Nanobody variants against a TetR/AcrR family regulator

A helical surface that mixes charged side chains with nonpolar ones poses a double problem: a binder must cover the greasy patches without stripping water from charges it cannot pair. The site here is such a surface, rich in glutamate and leucine, on a TetR/AcrR family transcriptional regulator from Chloroflexota. The binder is a nanobody (VHH).

Target sequence: MSKQDTTSKHSEEPQETRKRIISAAARVLAEKGYDATTLREISREADAAPGLVHYYFGGKDQLLVEVLKSMGELHMQEGRELLKNVTPERFMEVAFALSATRLAEQPEAYRLRYELFSLGLHNARLSPGVRDLLAEGRDVIGQVVSWGQQLGAVSPSANRDALASLLLAVFDGLALQKMMDPTVDVDAVYQLLAQMIRGLPSDEK

Starting nanobody: QLQLVESGGGLVQAGGSMRLSCAASRNLHGYALGWHRQAPGKQRELVAKIIGTFPAYADSVKGRFTISRDNTKNTVYLQMNSLKVEDTAVYYCAARRFALPEPYWGQGTQVTVSS

Predicted starting complex, target first:
């Protein structure tokens, strides 16, 4: 008779179930926002038992951390692929234009990110996850900075980690300003930032 | 739900050119767009992608293929030049919205390159 019953669905690998829930959460959160999303909705979207989402993640806020990590990984992979064939003269132009494009086309990712920042500031259970998310962002930006240094687009003597932290601060702060005030000229800010980076001292020989 | 329909495939001699089109059922704003291909007995592989106005290409097609988009027609294109027998495959259009794990796929169009 039927070989499909509740038991066969429970035999799925835990890692596959976890990924399926993260994917479903990303879809629902991107569409509805953090406040309007419930774990029950995510469970239905994932075709998962309601208790399973809580079991794997503990709550909606912890699941948001994992969703934002997953979104960041995809963005970084795409950014690396696009920057790999860019000339030194266009390196910063392309990198900043990618950031501006993501903000213009998918602002919901930034809304979720700011919600998580607020939660992490007020909830000791979440602050380590937020710290790790920010550290991962600095690491990836640092890799892009290192690549720009190797190409000659960024001074080889520039402090890589400090520049990565500065860039992350600008990305997050500028996006917030633009979302609250559409008259903010993101391109002008990035043009100025590119000029400042090009003007950094070089200890050439 | 987003639907993608490819067209423009067919038979072409090596060294020739062909243009593939992919029409979307709605606006593609906020989507990363791409072309993949699957040759017989092989896994599907990325050929080209475009985010905003920024293209990227697989090494095997650089300098020969060009991806472009026309937002007013909700269409993405793949111009294929200097075709080789190795380019023979079913070509699939893909669109992925930021934050979604899986792209939407078209049904595919066959490209056959004869020597």
């Amino acid at each position: 008779m039927s070989k499909q019953d509740t038991t066969s669905k429970h035999s799925e690998e835990p890692q596959e179930t976890r990924k399926r829930i993260i994917s479903a959460a990303a879809r629902v959160l991107a569409e509805k926002g953090y406040d309007a999303t419930t774990l029950r909705e995510i469970s239905r979207e994932a075709d998962a038992a309601p208790g399973l989402v809580h079991y794997y993640f503990g709550g909606k806020d912890q699941l948001l951390v994992e969703v934002l990590k997953s979104m960041g990984e995809l963005h970084m992979q795409e950014g690396r692929e696009l920057l790999k064939n860019v000339t030194p003269e266009r390196f910063m132009e392309v990198a900043f234009a990618l950031s501006a494009t993501r903000l213009a086309e998918q602002p919901e990712a930034y809304r979720l990110r700011y919600e998580l920042f607020s939660l992490g500031l007020h909830n000791a259970r979440l602050s380590p996850g937020v710290r790790d998310l920010l550290a991962e962002g600095r690491d990836v930006i640092g890799q892009v900075v290192s690549w720009g240094q190797q190409l000659g687009a960024v001074s080889p003597s520039a402090n890589r980690d400090a520049l990565a932290s500065l860039l992350l601060a600008v990305f997050d702060g500028l996006a917030l300003q633009k979302m609250m005030d559409p008259t903010v000229d993101v391109d002008a800010v990035y043009q100025l930032l590119a000029q400042m980076i090009r003007g950094l001292p070089s200890d050439e020989k | 739900q987003l639907q993608l329909v490819e067209s423009g495939g067919g038979l072409v001699q090596a060294g020739g050119s062909m243009r593939l089109s992919c029409a979307a059922s709605r606006n593609l704003h906020g989507y990363a767009l791409g072309w993949h291909r699957q040759a017989p007995g092989k896994q599907r592989e990325l050929v080209a992608k475009i985010i905003g106005t920024f293209p990227a290409y697989a090494d095997s097609v650089k300098g020969r293929f060009t991806i472009s988009r026309d937002n007013t027609k909700n269409t993405v294109y793949l111009q294929m030049n200097s075709l080789k027998v190795e380019d023979t495959a079913v070509y699939y259009c893909a669109a992925r919205r930021f934050a979604l794990p899986e792209p939407y796929w078209g049904q595919g169009t066959q490209v056959t390159v004869s020597s």

Residues are numbered sequentially along each chain, with no antibody numbering scheme. All structures and outcomes here are computed predictions, and none has been measured. Each mutant is made from the best design so far and compared with it, and its changes are carried forward only if it ranks higher.

The first mutant changes two residues in the nanobody's CDR3, Arg96 to Ile and Pro101 to His, and is expected to be a weaker binder than the start. Neither design can be placed reliably on the target, so contacts cannot explain the result, and neither change can be blamed alone. The starting design stays.

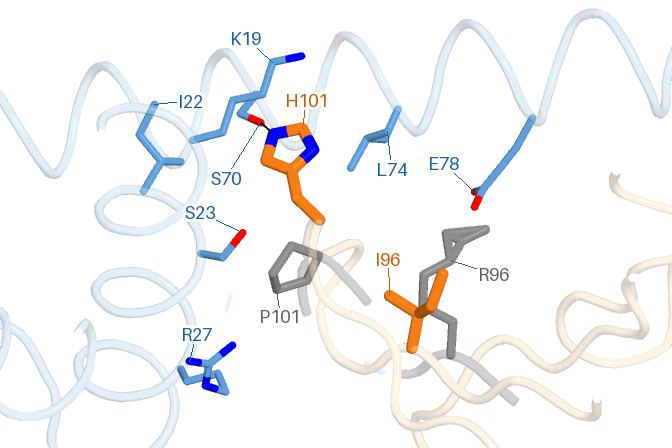
Arg96 to Ile and Pro101 to His, with old side chains in gray, new ones in orange, and target residues including Ser23, Arg27, Leu74 and Glu78 in blue. In every panel, a dashed line is a polar contact in that particular model; the text counts only contacts that most of the models share.

Changing Ala99 to Tyr, also in CDR3, is expected to give a stronger binder. The complex is now predicted with some confidence. The tyrosine lies against the target's Ala26, Ala30, Met71, Gln106 and Glu108 and hydrogen bonds to Glu108. A broad ring with a polar tip probably suits this nonpolar patch and its polar rim better than a lone methyl group does. Tyr99 is carried forward.

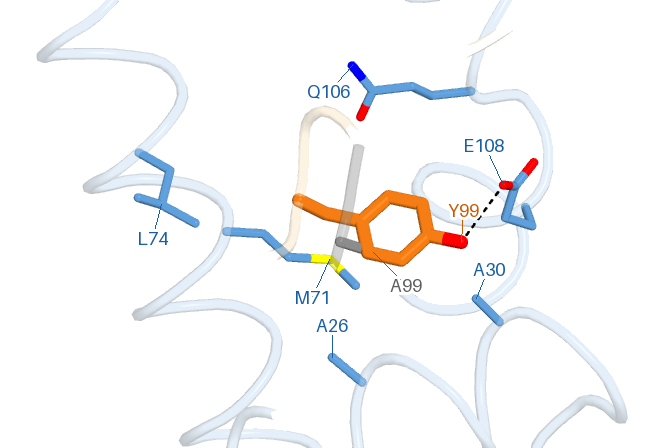
Ala99 to Tyr, with the target's Ala26, Ala30, Met71, Gln106 and Glu108.

With the neighboring Leu100 changed to Val, the nanobody is expected to bind about as well as before. Leucine touches the target's Ser23, Ala26 and Arg27, while the shorter valine reaches only Arg27. Gains elsewhere may offset this: the binder's Ala56 meets target Glu81, its Asp59 forms a salt bridge with target Lys84, and its Tyr99 reaches target Ala109. Leucine is retained.

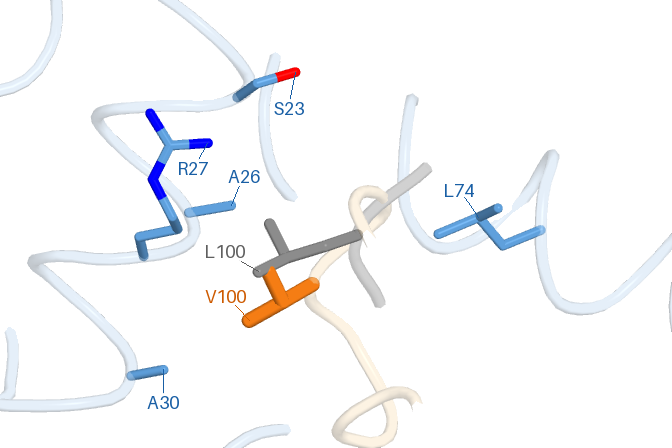
Leu100 to Val, beside target residues Ser23, Ala26 and Arg27.

The Arg97 to Gly mutant, in CDR3, is expected to be a weaker binder. Arginine forms a salt bridge with the target's Glu108, and with glycine the nanobody's placement becomes uncertain. Losing the charge pair is a plausible cause, though glycine may also loosen the loop.

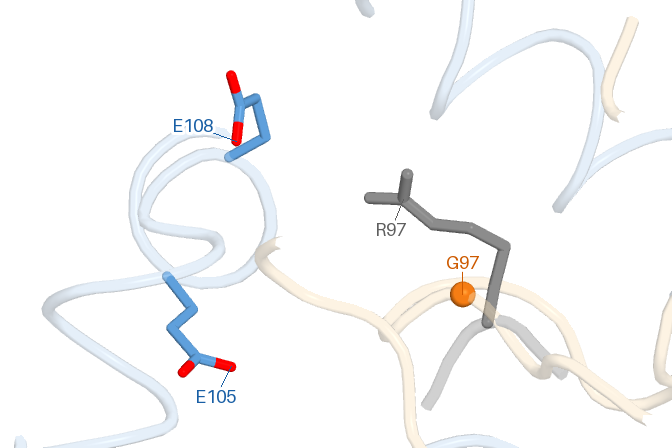
Arg97 to Gly, with the target's Glu105 and Glu108.

Further along CDR3, Glu102 to Leu is expected to make a weaker binder. The glutamate hydrogen bonds to the target's Ser23 and pairs with its Arg27. Leucine can do neither, which may be why the mutant has no dependable modelled complex.

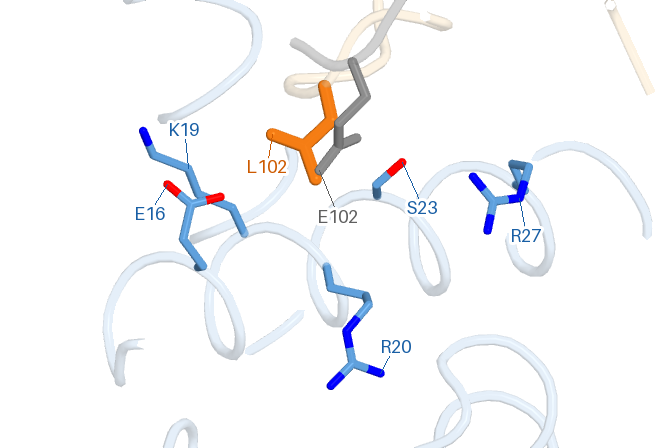
Glu102 to Leu, near target residues Lys19, Arg20, Ser23 and Arg27.

When Arg96 is changed to Leu, with nothing else altered, a weaker binder is expected. In the best design so far, this arginine forms a salt bridge with the target's Glu78, whereas the mutant has no clear binding position. A shorter, nonpolar side chain would take a charged partner away from that carboxylate.

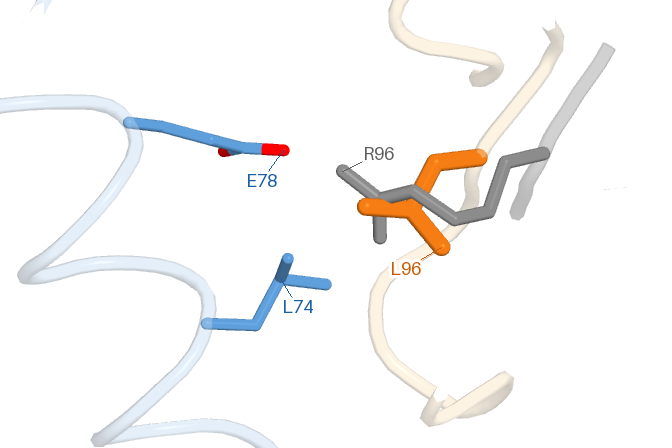
Arg96 to Leu, with the target's Leu74 and Glu78.

Tyr99 to Met is expected to yield a weaker binder. The change removes the ring that spans the target's Ala26, Ala30 and Met71, along with the hydrogen bond to its Glu108, and the predicted arrangement is no longer reliable. Nonpolar bulk alone seems insufficient, perhaps because a flexible chain cannot stand in for a flat, rigid ring.

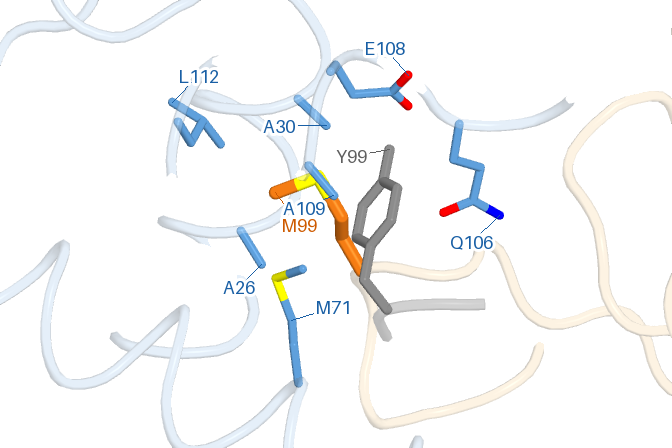
Tyr99 to Met, among target residues Ala26, Ala30, Met71, Gln106 and Glu108.

The Phe98 to Arg mutant, in CDR3, is expected to be a much stronger binder. Phenylalanine rests against the target's Arg102 and Gln106. Arginine keeps the Gln106 contact, forms salt bridges with the target's Glu78 and Glu105, and hydrogen bonds to both the backbone and the side chain of its Thr101. The likely reason for the gain is that the guanidinium group supplies the charge and hydrogen bond donors that this acidic region can use and a phenyl ring lacks. Arg98 joins Tyr99 in the best design so far.

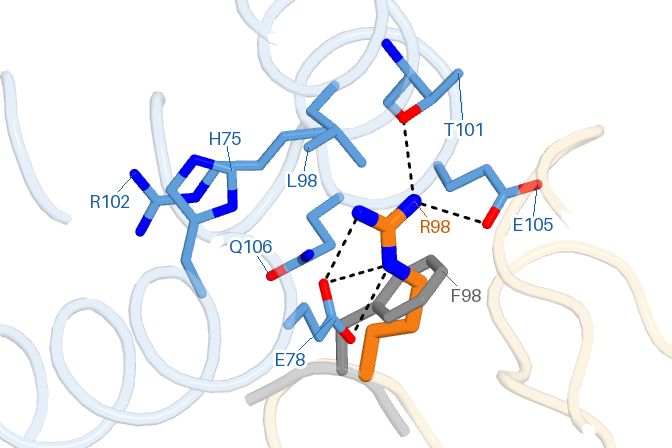
Phe98 to Arg, with the target's Glu78, Thr101, Arg102, Glu105 and Gln106.

Combining Lys49 to Phe in CDR2 with Leu100 to Asp in CDR3 is expected to produce a weaker binder. Position 49 trades a salt bridge with the target's Glu81 for packing against Glu81 and Leu82. Asp100 stays against the target's Arg27, adding a salt bridge to it and a hydrogen bond to Ser23. Other contacts shift too: the binder's Gly30 gains a backbone hydrogen bond to target Gln106, but its His29 and Arg98 lose hydrogen bonds to target Ala104 and the Thr101 side chain, respectively. Attractive local contacts may therefore carry a cost elsewhere. The effects of the two changes cannot be separated, and neither is kept.

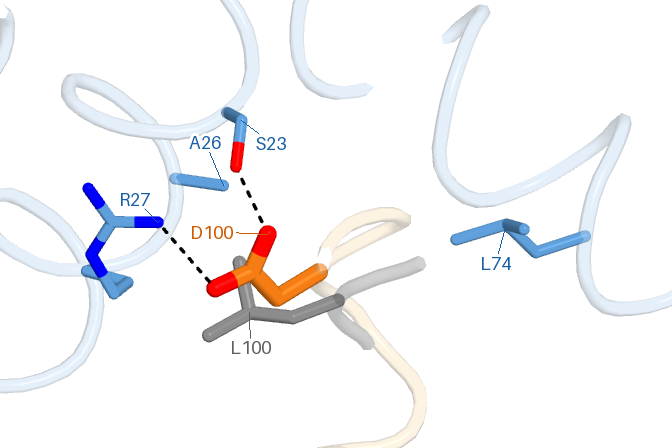
Leu100 to Asp, beside target residues Ser23, Ala26, Arg27 and Leu74.

Changing Arg98 to Asn is expected to leave a much weaker binder. Asparagine is polar, but it is neutral and probably too short to reproduce arginine's links to the target's Glu78, Thr101 and Glu105. The prediction no longer settles on a trustworthy complex.

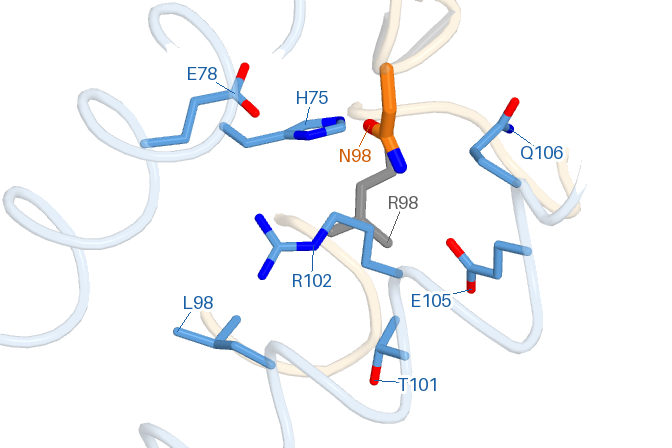
Arg98 to Asn, with the target's Glu78, Thr101, Glu105 and Gln106.

In CDR1, Gly30 to Ser is expected to make the nanobody a much weaker binder. Glycine only grazes the target's Glu105. Serine sits more fully against it, and the binder's neighboring His29 loses its hydrogen bond to the backbone of target Ala104. Even a small side chain may displace the loop or alter its backbone shape, although these modest contact differences do not fully explain so large an effect.

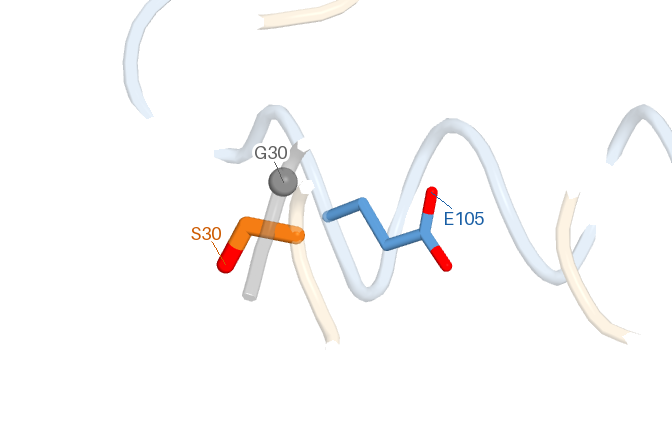
Gly30 to Ser, next to the target's Glu105.

With Leu100 changed to Tyr, a much weaker binder is expected. Leucine lies against the target's Arg27, while the tyrosine mutant cannot be positioned with confidence. Since the smaller valine is tolerated, the ring may simply be too large for the space.

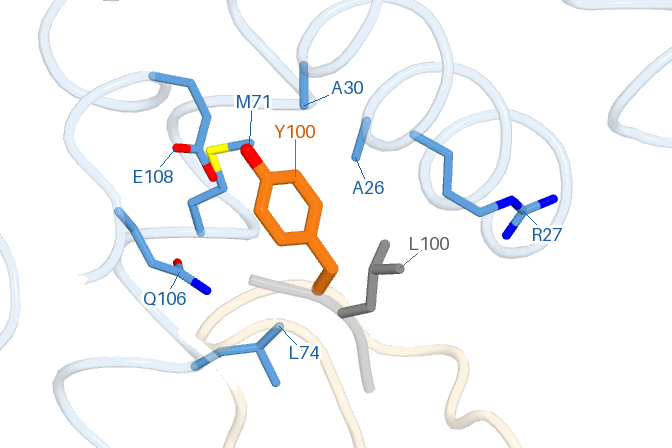
Leu100 to Tyr, among target residues Ala26, Arg27, Ala30, Met71 and Leu74.

A mutant carrying Lys49 to Tyr and Phe54 to Ile, both in CDR2, is expected to be a stronger binder. Tyr49 gives up lysine's salt bridge with the target's Glu81, instead hydrogen bonding to that residue's backbone and lying against Glu81 and Leu82. Ile54 keeps phenylalanine's contacts with the target's Leu82 and Ala97 and exchanges Val94 for Leu98. The pair may fit this largely nonpolar stretch more closely. The backbone hydrogen bond distinguishes Tyr49 from the earlier Phe49, but each comes with a second change, so no single residue can take the credit. Both changes are carried forward.

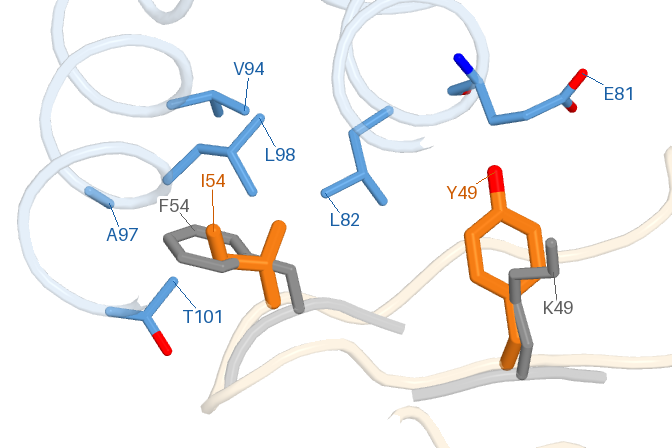
Lys49 to Tyr and Phe54 to Ile, with the target's Glu81, Leu82, Val94, Ala97 and Leu98.

Arg96 to Asn is expected to result in a much weaker binder. Asparagine cannot make arginine's salt bridge with the target's Glu78, and the modelled placement becomes doubtful. With both a nonpolar and a neutral polar replacement faring poorly, this position appears to need positive charge, long reach or both.

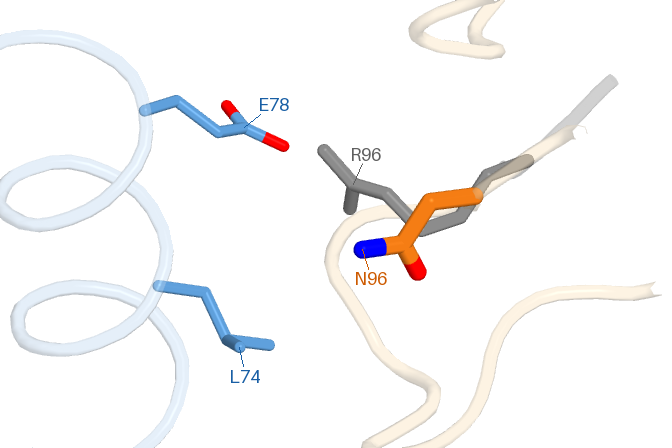
Arg96 to Asn, beside target residues Leu74 and Glu78.

The Tyr99 to Ser mutant is expected to be a weaker binder. In the best design so far, tyrosine covers the target's Ala26, Ala30, Met71 and Glu108, whereas serine touches only Met71. The binder's Leu100 shifts from target Ser23 to Ala26, and the backbone of its Arg98 gains a hydrogen bond to target Gln106. Apparently neither these adjustments nor a hydroxyl group can make up for the missing ring.

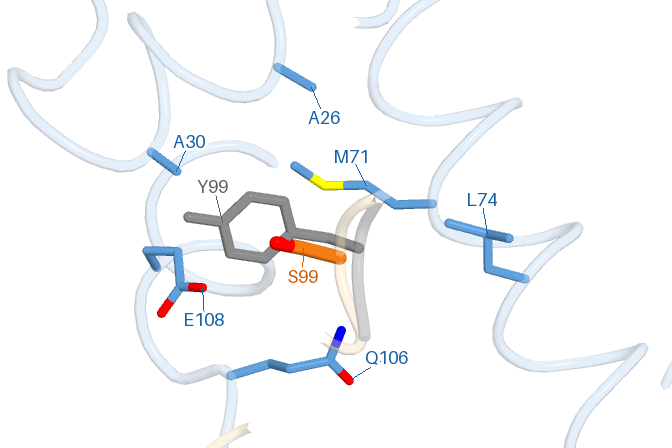
Tyr99 to Ser, with the target's Ala26, Ala30, Met71 and Glu108.

Changing Arg98 to Leu is expected to give a weaker binder. Leucine keeps the contact with the target's Gln106 but loses the salt bridges to Glu78 and Glu105 and the hydrogen bonds to Thr101. Despite new contacts from the binder's Gly30 and Ile51, its Ile54, Tyr99 and Pro101 all lose some packing. This suggests that arginine also helps to seat the rest of the interface.

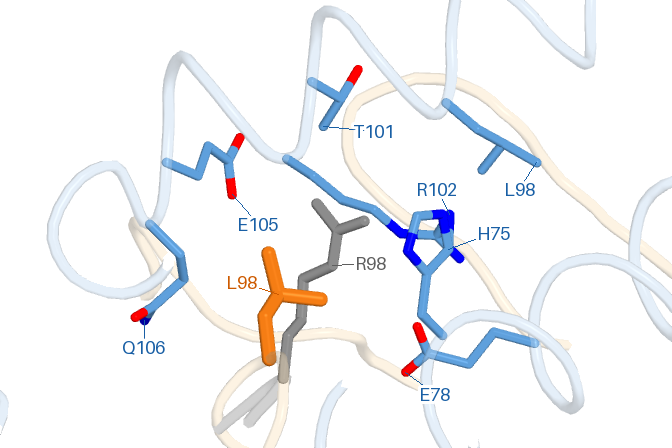
Arg98 to Leu, among target residues Glu78, Thr101, Glu105 and Gln106.

When Ile51 in CDR2 is changed to His, the nanobody is expected to be a much weaker binder. Isoleucine nestles against the target's Glu78 and Leu82, and no reliable complex emerges with histidine. A flat, polar ring probably fits poorly where a branched hydrocarbon meets the target's leucine.

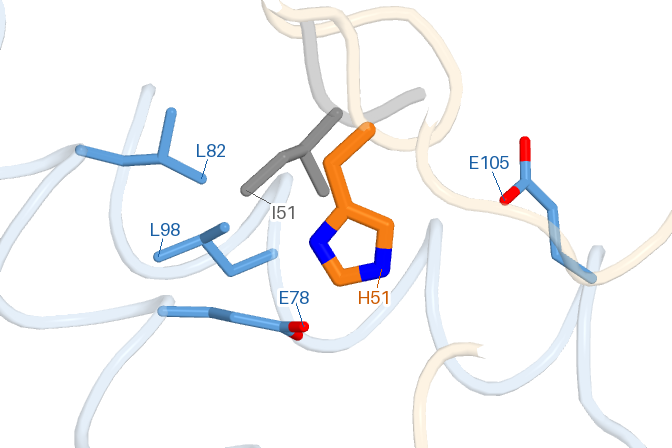
Ile51 to His, with the target's Glu78, Leu82, Leu98 and Glu105.

His29 to Ser, in CDR1, is expected to make a weaker binder. Histidine hydrogen bonds to the backbone of the target's Ala104 and leans on Glu105. Serine only brushes Glu105 and seems too short to reach that backbone, so histidine stays.

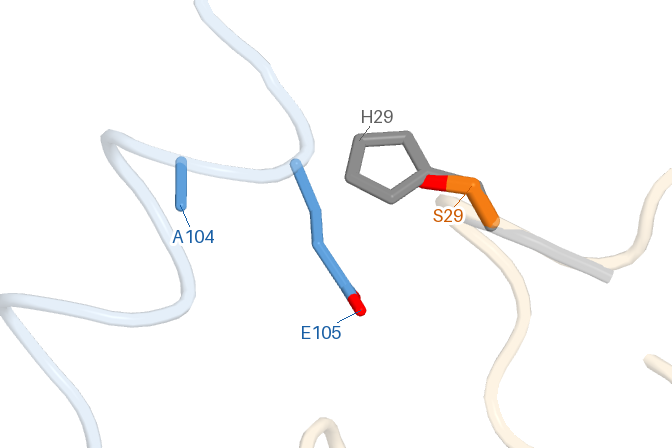
His29 to Ser, beside target residues Ala104 and Glu105.

The best design overall carries Lys49 to Tyr, Phe54 to Ile, Phe98 to Arg and Ala99 to Tyr. It is expected to be a much stronger binder than the start, and its interface is predicted with moderate confidence.

Final nanobody: QLQLVESGGGLVQAGGSMRLSCAASRNLHGYALGWHRQAPGKQRELVAYIIGTIPAYADSVKGRFTISRDNTKNTVYLQMNSLKVEDTAVYYCAARRRYLPEPYWGQGTQVTVSS

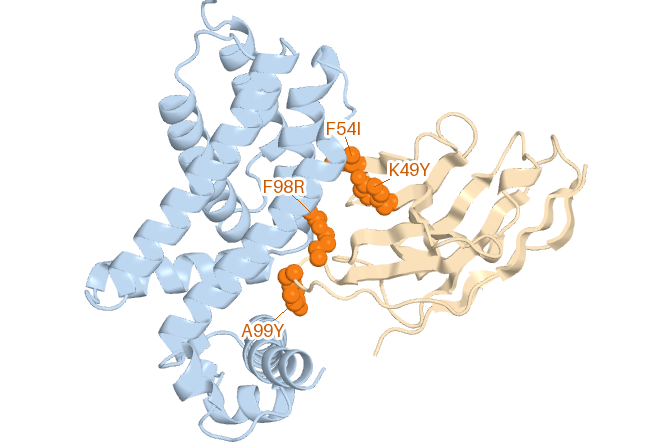
The whole final complex, with the target in pale blue, the binder in pale orange and the side chains that differ from the start as orange spheres.

Against this target, the predictions favor long, positively charged side chains facing the acidic part of the site. The binder's Arg96 pairs with target Glu78, and its Arg98 links target Glu78, Glu105 and Thr101. Beside them, position 99 does best with tyrosine, whose ring covers the target's Ala26, Ala30 and Met71. Its hydrogen bond to target Glu108 is absent from the final model, so that coverage may matter more. Position 100 accepts a medium-sized aliphatic residue, leucine or valine, against target Arg27, while Pro101 rests on target Leu74. The binder's Arg97 and Glu102 are also worth keeping, although their salt bridges appear in an earlier design and not at the final interface.

In CDR2, the predictions favor branched nonpolar Ile51 against the target's Leu82, with Tyr49 and Ile54 supported as a pair. In CDR1, they favor His29 reaching the target's backbone and glycine beside it at position 30. The changes to avoid are neutral replacements for the CDR3 arginines, a small or flexible residue at 99, a bulky ring at 100, a polar ring at 51, and serine at 29 or 30.